Mutating a nanobody against a Galdieria ubiquitin-like protein

A lysine projects from a helix of the target, a ubiquitin-like domain-containing protein from Galdieria, and in the starting model a cluster of aspartates from a 122-residue nanobody gathered around it. All structures and mutation effects described here came from computational prediction, and none was measured.

Target sequence: MEGLKTEPSTAMSSSLEPNEESKLQITVRDGEGGQMTFRVKKSTKMRKLMSNYCEKQGVAYGTYRFTLDGKRINENDTAETLQMEDGDCIDAFLYQQGGGSRAFGYKSE

Starting nanobody: QVQLVESGGGVVQAGGSLRLSCAASGSIGRIMEYAWYRQAPGNVRRLVAAIDGDGDIENYEDSVRGRFTISRDNAENTVSLQMNSLKPEDTAIYYCNVAFTRPGSTRVEESWGQGTQVTVSS

Modelled complex:
């Protein structure tokens, strides 16, 4: 299965390779002075970060709305597509109040 | 049955460093998350750091941010915690935790290590 090692040109994505992908430090802060710090791969979908944050806060996914510089972060955004830099802050605002089931910060897709 | 074996604890002077290690063995289908927790005398066990099974996201308790680094080795089912600039307040029993599924299952289970003592003297 020697693939045709043809040309290294095609951008066939293996973005999930085990190689050490650089990570960014991202701080998620709420309006109550709370902060939670993450180091996240640039290619990670923001849904995973947002879900992880909700899990660590003990609330259901969807409880918070997240923004970067006032602009809403969507589930399929990544730190790369948002052009984030190390040390950037994300703001978390309560969107729906209430408790929810606990889950680890994953979501099968 | 999944077993966790912790190592690397000990006594160190303030400002020093330690590296904790934890190896998971047994029937594991997928690791969902590794975590380190700690418990000081008279206190509840609290999260210190976590890393998801894919290695995409690390999460840190605020008091250790910038001083501790969690890392994993998928090939060895091992998680480590590099602890730098240690303070007396870091004195605690440190516990390894893994959240995982068994082969063929979607149910997440947890397993805990027995704990390793870290003592930081001033």
């Amino acid at each position: 299965m020697e693939g045709l090692k043809t040309e290294p040109s095609t951008a066939m994505s293996s973005s999930l390779e085990p190689n050490e992908e650089s990570k960014l430090q991202i701080t998620v802060r709420d309006g109550e002075g709370g902060q939670m710090t993450f180091r996240v791969k640039k290619s990670t979908k923001m849904r995973k970060l947002m879900s992880n944050y909700c899990e660590k806060q003990g609330v259901a996914y969807g409880t918070y709305r997240f923004t970067l510089d006032g602009k809403r972060i969507n589930e399929n955004d990544t730190a790369e597509t948002l052009q984030m830099e190390d040390g950037d802050c994300i703001d978390a605002f309560l969107y729906q109040q209430g408790g929810g089931s606990r889950a680890f910060g994953y979501k099968s897709e | 049955q999944v077993q966790l074996v912790e190592s690397g604890g000990g006594v160190v002077q303030a400002g020093g460093s330690l590296r904790l290690s934890c190896a998971a063995s047994g029937s594991i289908g997928r690791i969902m998350e590794y975590a380190w927790y700690r418990q000081a005398p008279g206190n509840v066990r609290r999260l210190v750091a976590a890393i998801d099974g894919d290695g995409d996201i690390e999460n840190y308790e605020d008091s250790v941010r910038g001083r501790f680094t969690i890392s994993r080795d998928n090939a060895e089912n091992t998680v480590s915690l590099q602890m730098n600039s240690l303070k007396p307040e870091d004195t605690a029993i440190y516990y390894c935790n893994v959240a995982f599924t068994r082969p063929g299952s979607t149910r997440v289970e947890e397993s805990w290590g027995q704990g390793t003592q870290v003592t930081v003297s001033s």

Residues are numbered sequentially along each chain, not by an antibody scheme. The lysine was target Lys48, and its partners were Asp52, Asp54 and Asp56 in the binder's CDR2 loop. Binder Asp56, Glu58 and Tyr60 also paired backbone to backbone with a target strand at Lys41, Arg39 and Thr37, while binder Ile57 lay between that strand and the helix. Each round mutated the reference, meaning the best design so far.

Round 1. p.Asp56Ser in the binder was expected to lower affinity for the target. This CDR2 aspartate had formed salt bridges with target Lys41 and Lys48 and rested against Thr44. Serine kept the backbone bond to Lys41 and hydrogen-bonded to Lys48, but a neutral hydroxyl was probably a poor substitute for a negative charge between lysines. The starting design remained the reference.

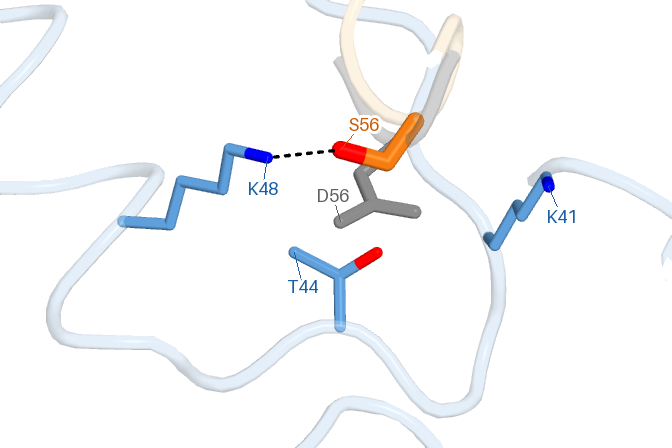
Binder p.Asp56Ser, with the old side chain in gray, the new one in orange, and target Lys41, Thr44 and Lys48 in blue. These views use one predicted model apiece and draw its polar contacts as dashes; the text follows the consensus of the predictions, so the two can differ.

Round 2. Predicted affinity for the p.Ile57Gly variant went down. The CDR2 isoleucine had nestled among target Phe38, Thr44, Lys48, Leu49 and Asn52. Glycine made no lasting contact, and the nanobody docked differently. Removing the side chain likely emptied a hydrophobic niche and loosened the loop, and the mutation was dropped.

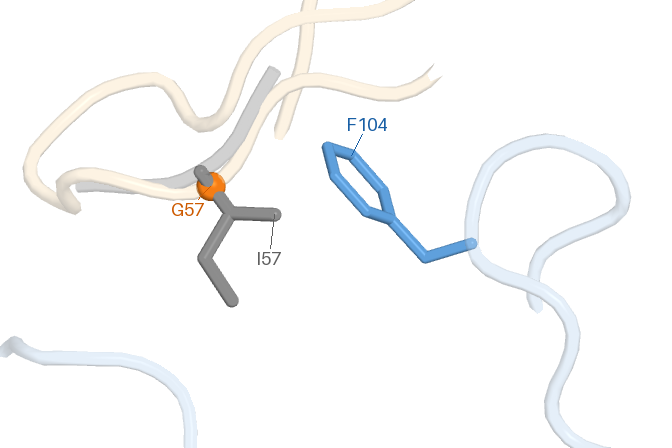
Binder p.Ile57Gly near target Phe104, with the old binder superimposed on the new pose.

Round 3. The p.Ala99Asp + p.Glu110Asn variant was predicted to bind the target better. Neither CDR3 position had consistently touched the target before, and Asn110 still did not. Binder Asp99, and now Glu33 too, sat near target Glu55, where like charges should repel. These contacts did not explain the gain, and neither mutation could be credited alone. Both were carried into the new reference.

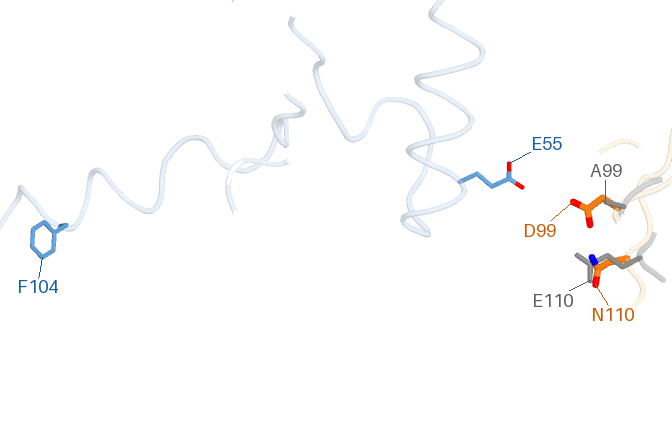
Binder p.Ala99Asp + p.Glu110Asn, with target Glu55 and Phe104.

Round 4. Here is what p.Asp56Gln did to this binder: it sharply lowered predicted affinity. Glutamine preserved the backbone bond to target Lys41 and lay against Lys48, but its uncharged amide could form no salt bridges. Binder Asp54 also lost its bridge to Lys48, and binder Ile57 lost touch with target Thr44, suggesting that the disturbance spread along CDR2. Asp56 stayed.

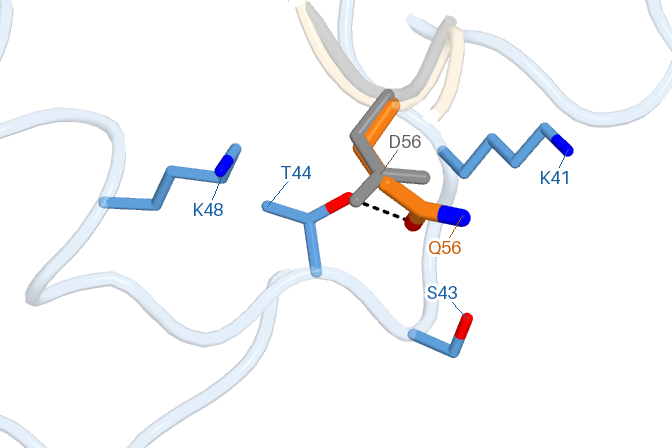
Binder p.Asp56Gln, with target Lys41, Ser43, Thr44 and Lys48.

Round 5. p.Asp56Gly in the binder was expected to reduce affinity greatly. The variant could not be placed reliably on the target, so its contacts were unknown. Glycine removed the carboxylate that had paired with target Lys41 and Lys48, and its flexibility may also have unsettled the strand pairing. The reference was unchanged.

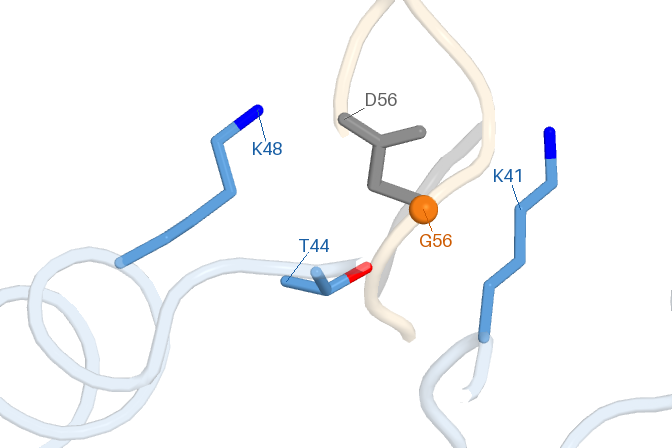
Binder p.Asp56Gly, with target Lys41, Thr44 and Lys48.

Round 6. Predicted affinity for the p.Asp99Thr variant stayed about the same. Threonine removed the like-charge encounter between this CDR3 position and target Glu55 without making a stable contact of its own, while binder Ile57 regained contact with target Asn52. The gain in round 3 therefore seemed not to require aspartate specifically. With no clear improvement, the reference kept Asp99.

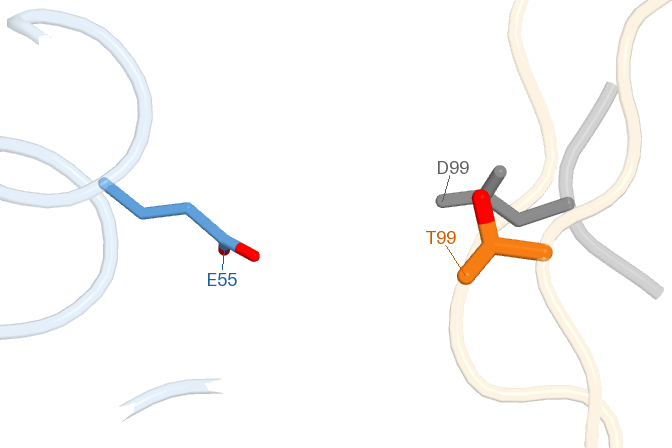
Binder p.Asp99Thr, with target Glu55.

Round 7. The p.Asp56Glu + p.Glu58Met variant was predicted to bind far worse, and no dependable binding geometry emerged. In the reference, binder Glu58 had formed salt bridges with target Lys23 and Arg39, which methionine cannot do. Glutamate at position 56 retained the charge but lengthened the side chain, perhaps misplacing it between target Lys41 and Lys48. Either CDR2 mutation, or both, could have been responsible, and neither was kept.

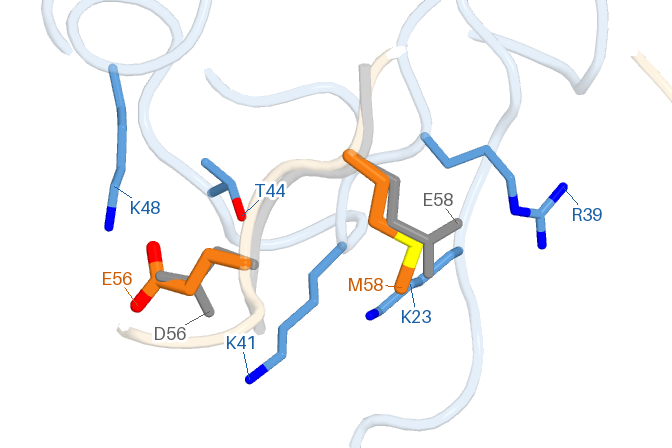
Binder p.Asp56Glu + p.Glu58Met, with target Lys23, Arg39, Lys41 and Lys48.

Round 8. Here is what p.Gly55Ala did: it left computed affinity essentially unchanged. This CDR2 position hydrogen-bonded to target Lys23 through its backbone, and alanine did the same. The added methyl group apparently fitted but contributed nothing, so Gly55 remained.

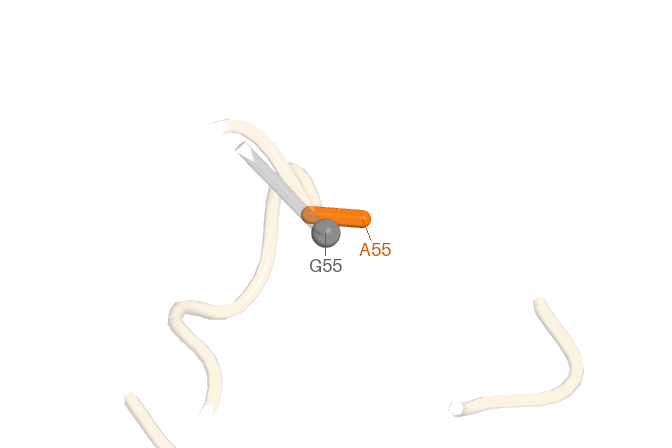
Binder p.Gly55Ala, with no target residue near enough to be drawn.

Round 9. p.Ile57Lys in the binder was expected to lower affinity steeply. Isoleucine had been seated against target Phe38, Val40, Thr44 and Lys48. With lysine the nanobody adopted another pose, leaving the new side chain against target Phe104 and near the like-charged Arg72. Together with round 2, this suggested that the niche needed nonpolar bulk, which a long, charged side chain could not replace. Ile57 was retained.

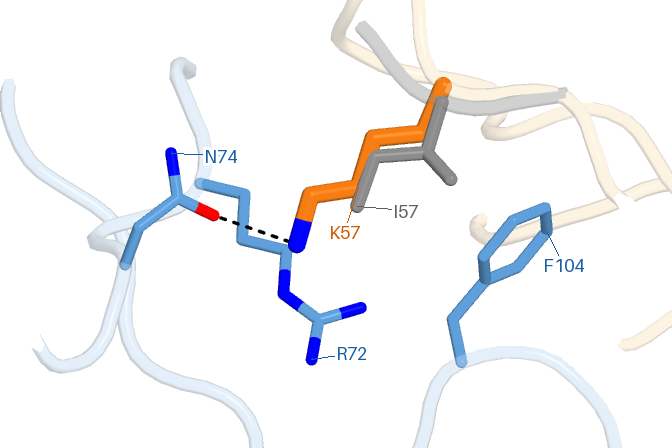
Binder p.Ile57Lys near target Arg72, Asn74 and Phe104, with the old binder superimposed on the new pose.

Round 10. Predicted affinity for the p.Asp54Glu variant held roughly level. Either acid formed a salt bridge with target Lys48, so this CDR2 position appeared to have room for a longer side chain of the same charge. The reference kept Asp54.

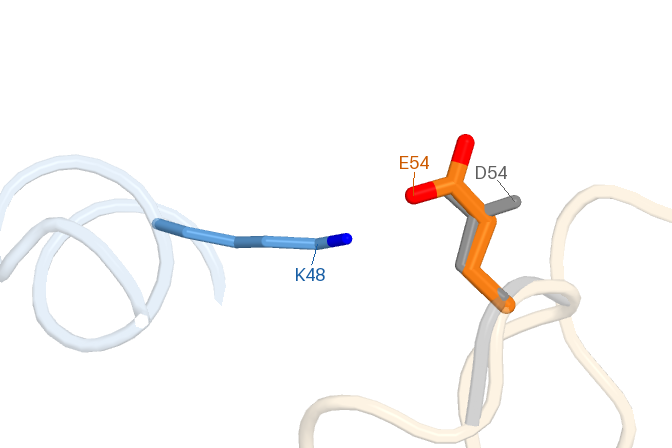
Binder p.Asp54Glu, with target Lys48.

Round 11. The p.Glu33Tyr variant was modelled as binding much worse. In CDR1, tyrosine exchanged a salt bridge with target Lys56 for a hydrogen bond to target Asn52. Binder Leu47, Ile57 and Asn59 also lost their respective contacts with target Lys56, Thr44 and Met36. Relief from the like charge of target Glu55, and a new hydrogen bond from binder Arg65 to target Gln25, evidently did not compensate. The mutation was discarded.

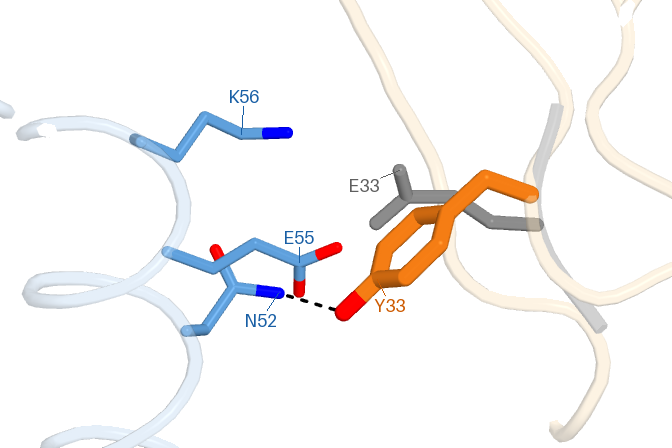
Binder p.Glu33Tyr, with target Asn52, Glu55 and Lys56.

Round 12. Here is what p.Asp52Gly + p.Gly55His did: it cut predicted affinity severely and left the docking uncertain. Binder Asp52 had leaned on target Lys48 and formed a salt bridge with it, which glycine cannot. Histidine might also have crowded the CDR2 backbone near target Lys23, although the smaller alanine had been tolerated. The effects could not be separated, and the reference stood.

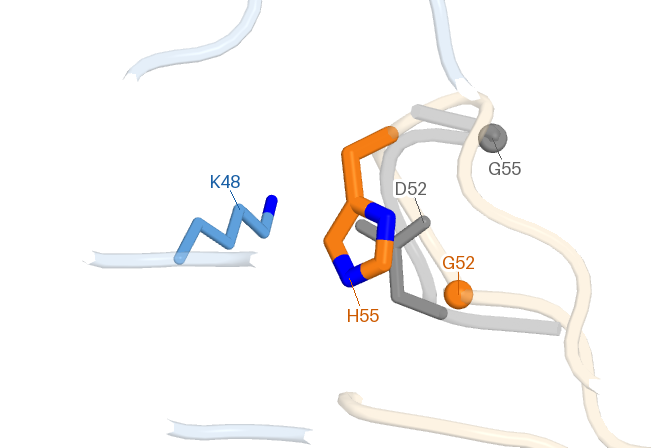
Binder p.Asp52Gly + p.Gly55His near target Lys48, with the variant superimposed on the earlier design's pose.

Round 13. p.Met32Lys in the binder was expected to raise affinity for the target. This CDR1 methionine had touched target Tyr106 in the starting model but had no regular partner in the reference. Lysine formed a salt bridge with Glu55 on the target helix, and binder Glu33 no longer sat close to that acid. Trading repulsion for attraction plausibly explained the gain, and this variant became the reference.

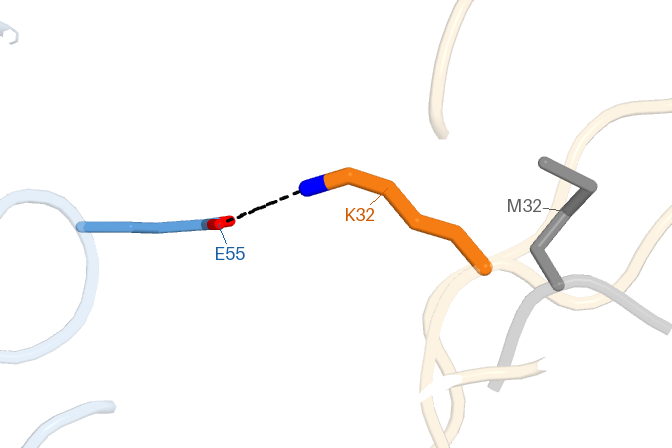
Binder p.Met32Lys, with target Glu55.

Round 14. Predicted affinity for the p.Asp56Thr variant fell a long way. Threonine hydrogen-bonded to target Lys48 but lost the salt bridges, the packing against target Thr44 and the backbone bond to target Lys41. Beyond the missing charge, its branched side chain may have disturbed the strand pairing that serine had preserved. It was not adopted.

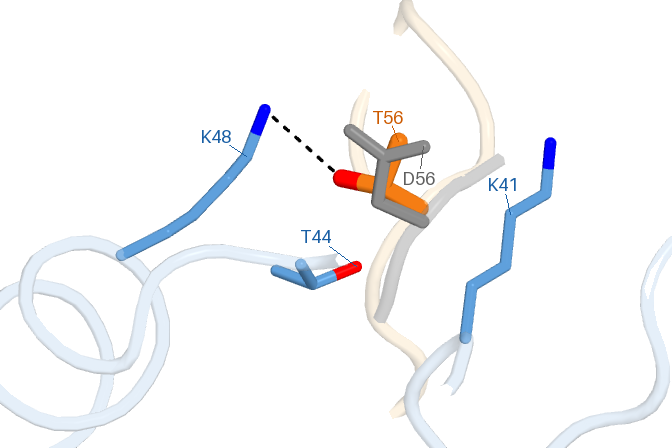
Binder p.Asp56Thr, with target Lys41, Thr44 and Lys48.

Round 15. The p.Asn59Phe variant was predicted to bind the target better. Both CDR2 side chains lay against target Met36, Phe38 and Lys56, but phenylalanine gave up a hydrogen bond to the backbone of target Thr37. A methionine, an aromatic ring and a lysine's hydrocarbon stem offer a largely nonpolar surface, which the larger ring probably covered well enough to outweigh that loss. Phe59 joined the reference.

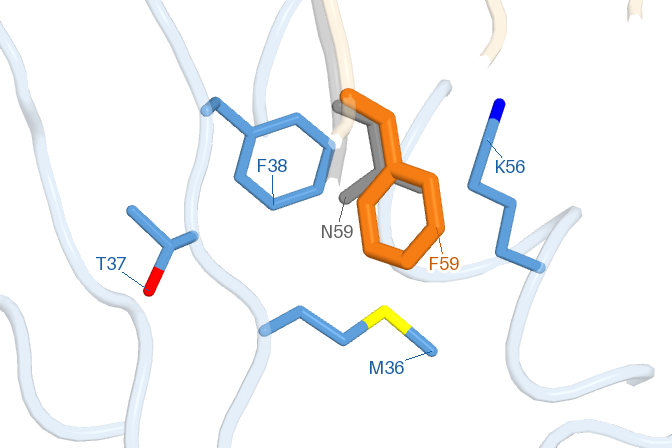
Binder p.Asn59Phe, with target Met36, Thr37, Phe38 and Lys56.

Round 16. Here is what p.Asp56His did: it greatly lowered modelled affinity, with no trustworthy placement on the target. Histidine is bulkier than aspartate and lacks its negative charge, so it presumably could not replace the bridges to target Lys41 and Lys48. The reference kept Asp56.

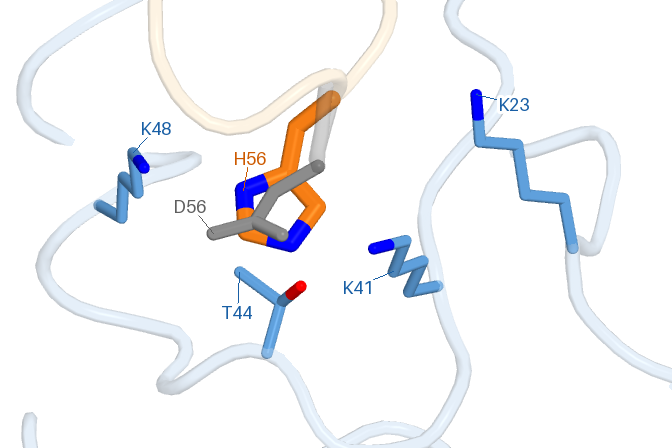
Binder p.Asp56His near target Lys23, Lys41, Thr44 and Lys48, with the variant superimposed on the earlier design's pose.

The best design was the reference from round 15, carrying p.Met32Lys + p.Asn59Phe + p.Ala99Asp + p.Glu110Asn. It was predicted to bind far better than the starting nanobody, with a confidently modelled interface.

Final nanobody: QVQLVESGGGVVQAGGSLRLSCAASGSIGRIKEYAWYRQAPGNVRRLVAAIDGDGDIEFYEDSVRGRFTISRDNAENTVSLQMNSLKPEDTAIYYCNVDFTRPGSTRVENSWGQGTQVTVSS

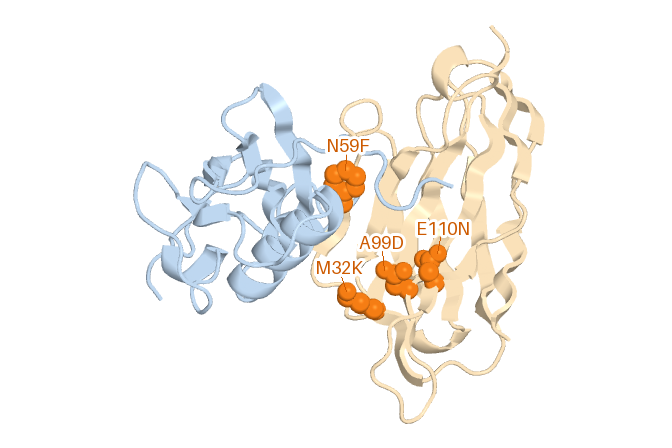
The whole final complex, with the target in pale blue, the binder in pale orange and the side chains that differ from the start as orange spheres.

The predictions favored a binder whose CDR2 paired with the target strand and presented acids to the surrounding basic residues. Binder Asp56, between target Lys41 and Lys48, outperformed every neutral replacement, while glutamate there was tested only alongside another mutation. Binder Asp52 and Glu58 also made salt bridges, though their individual contributions were not isolated. Position 54 accepted either acid, and position 55 accepted glycine or alanine.

Around target Phe38, the models preferred hydrophobic side chains: isoleucine at binder position 57 and phenylalanine at 59. Along the helix they preferred complementary charges, with binder Lys32 facing target Glu55 and binder Glu33 facing target Lys56. The CDR3 mutations helped together, for reasons the contacts did not reveal. The predictions argued against neutralizing position 56, emptying position 57 or making it positive, and replacing the acid at position 33 with tyrosine.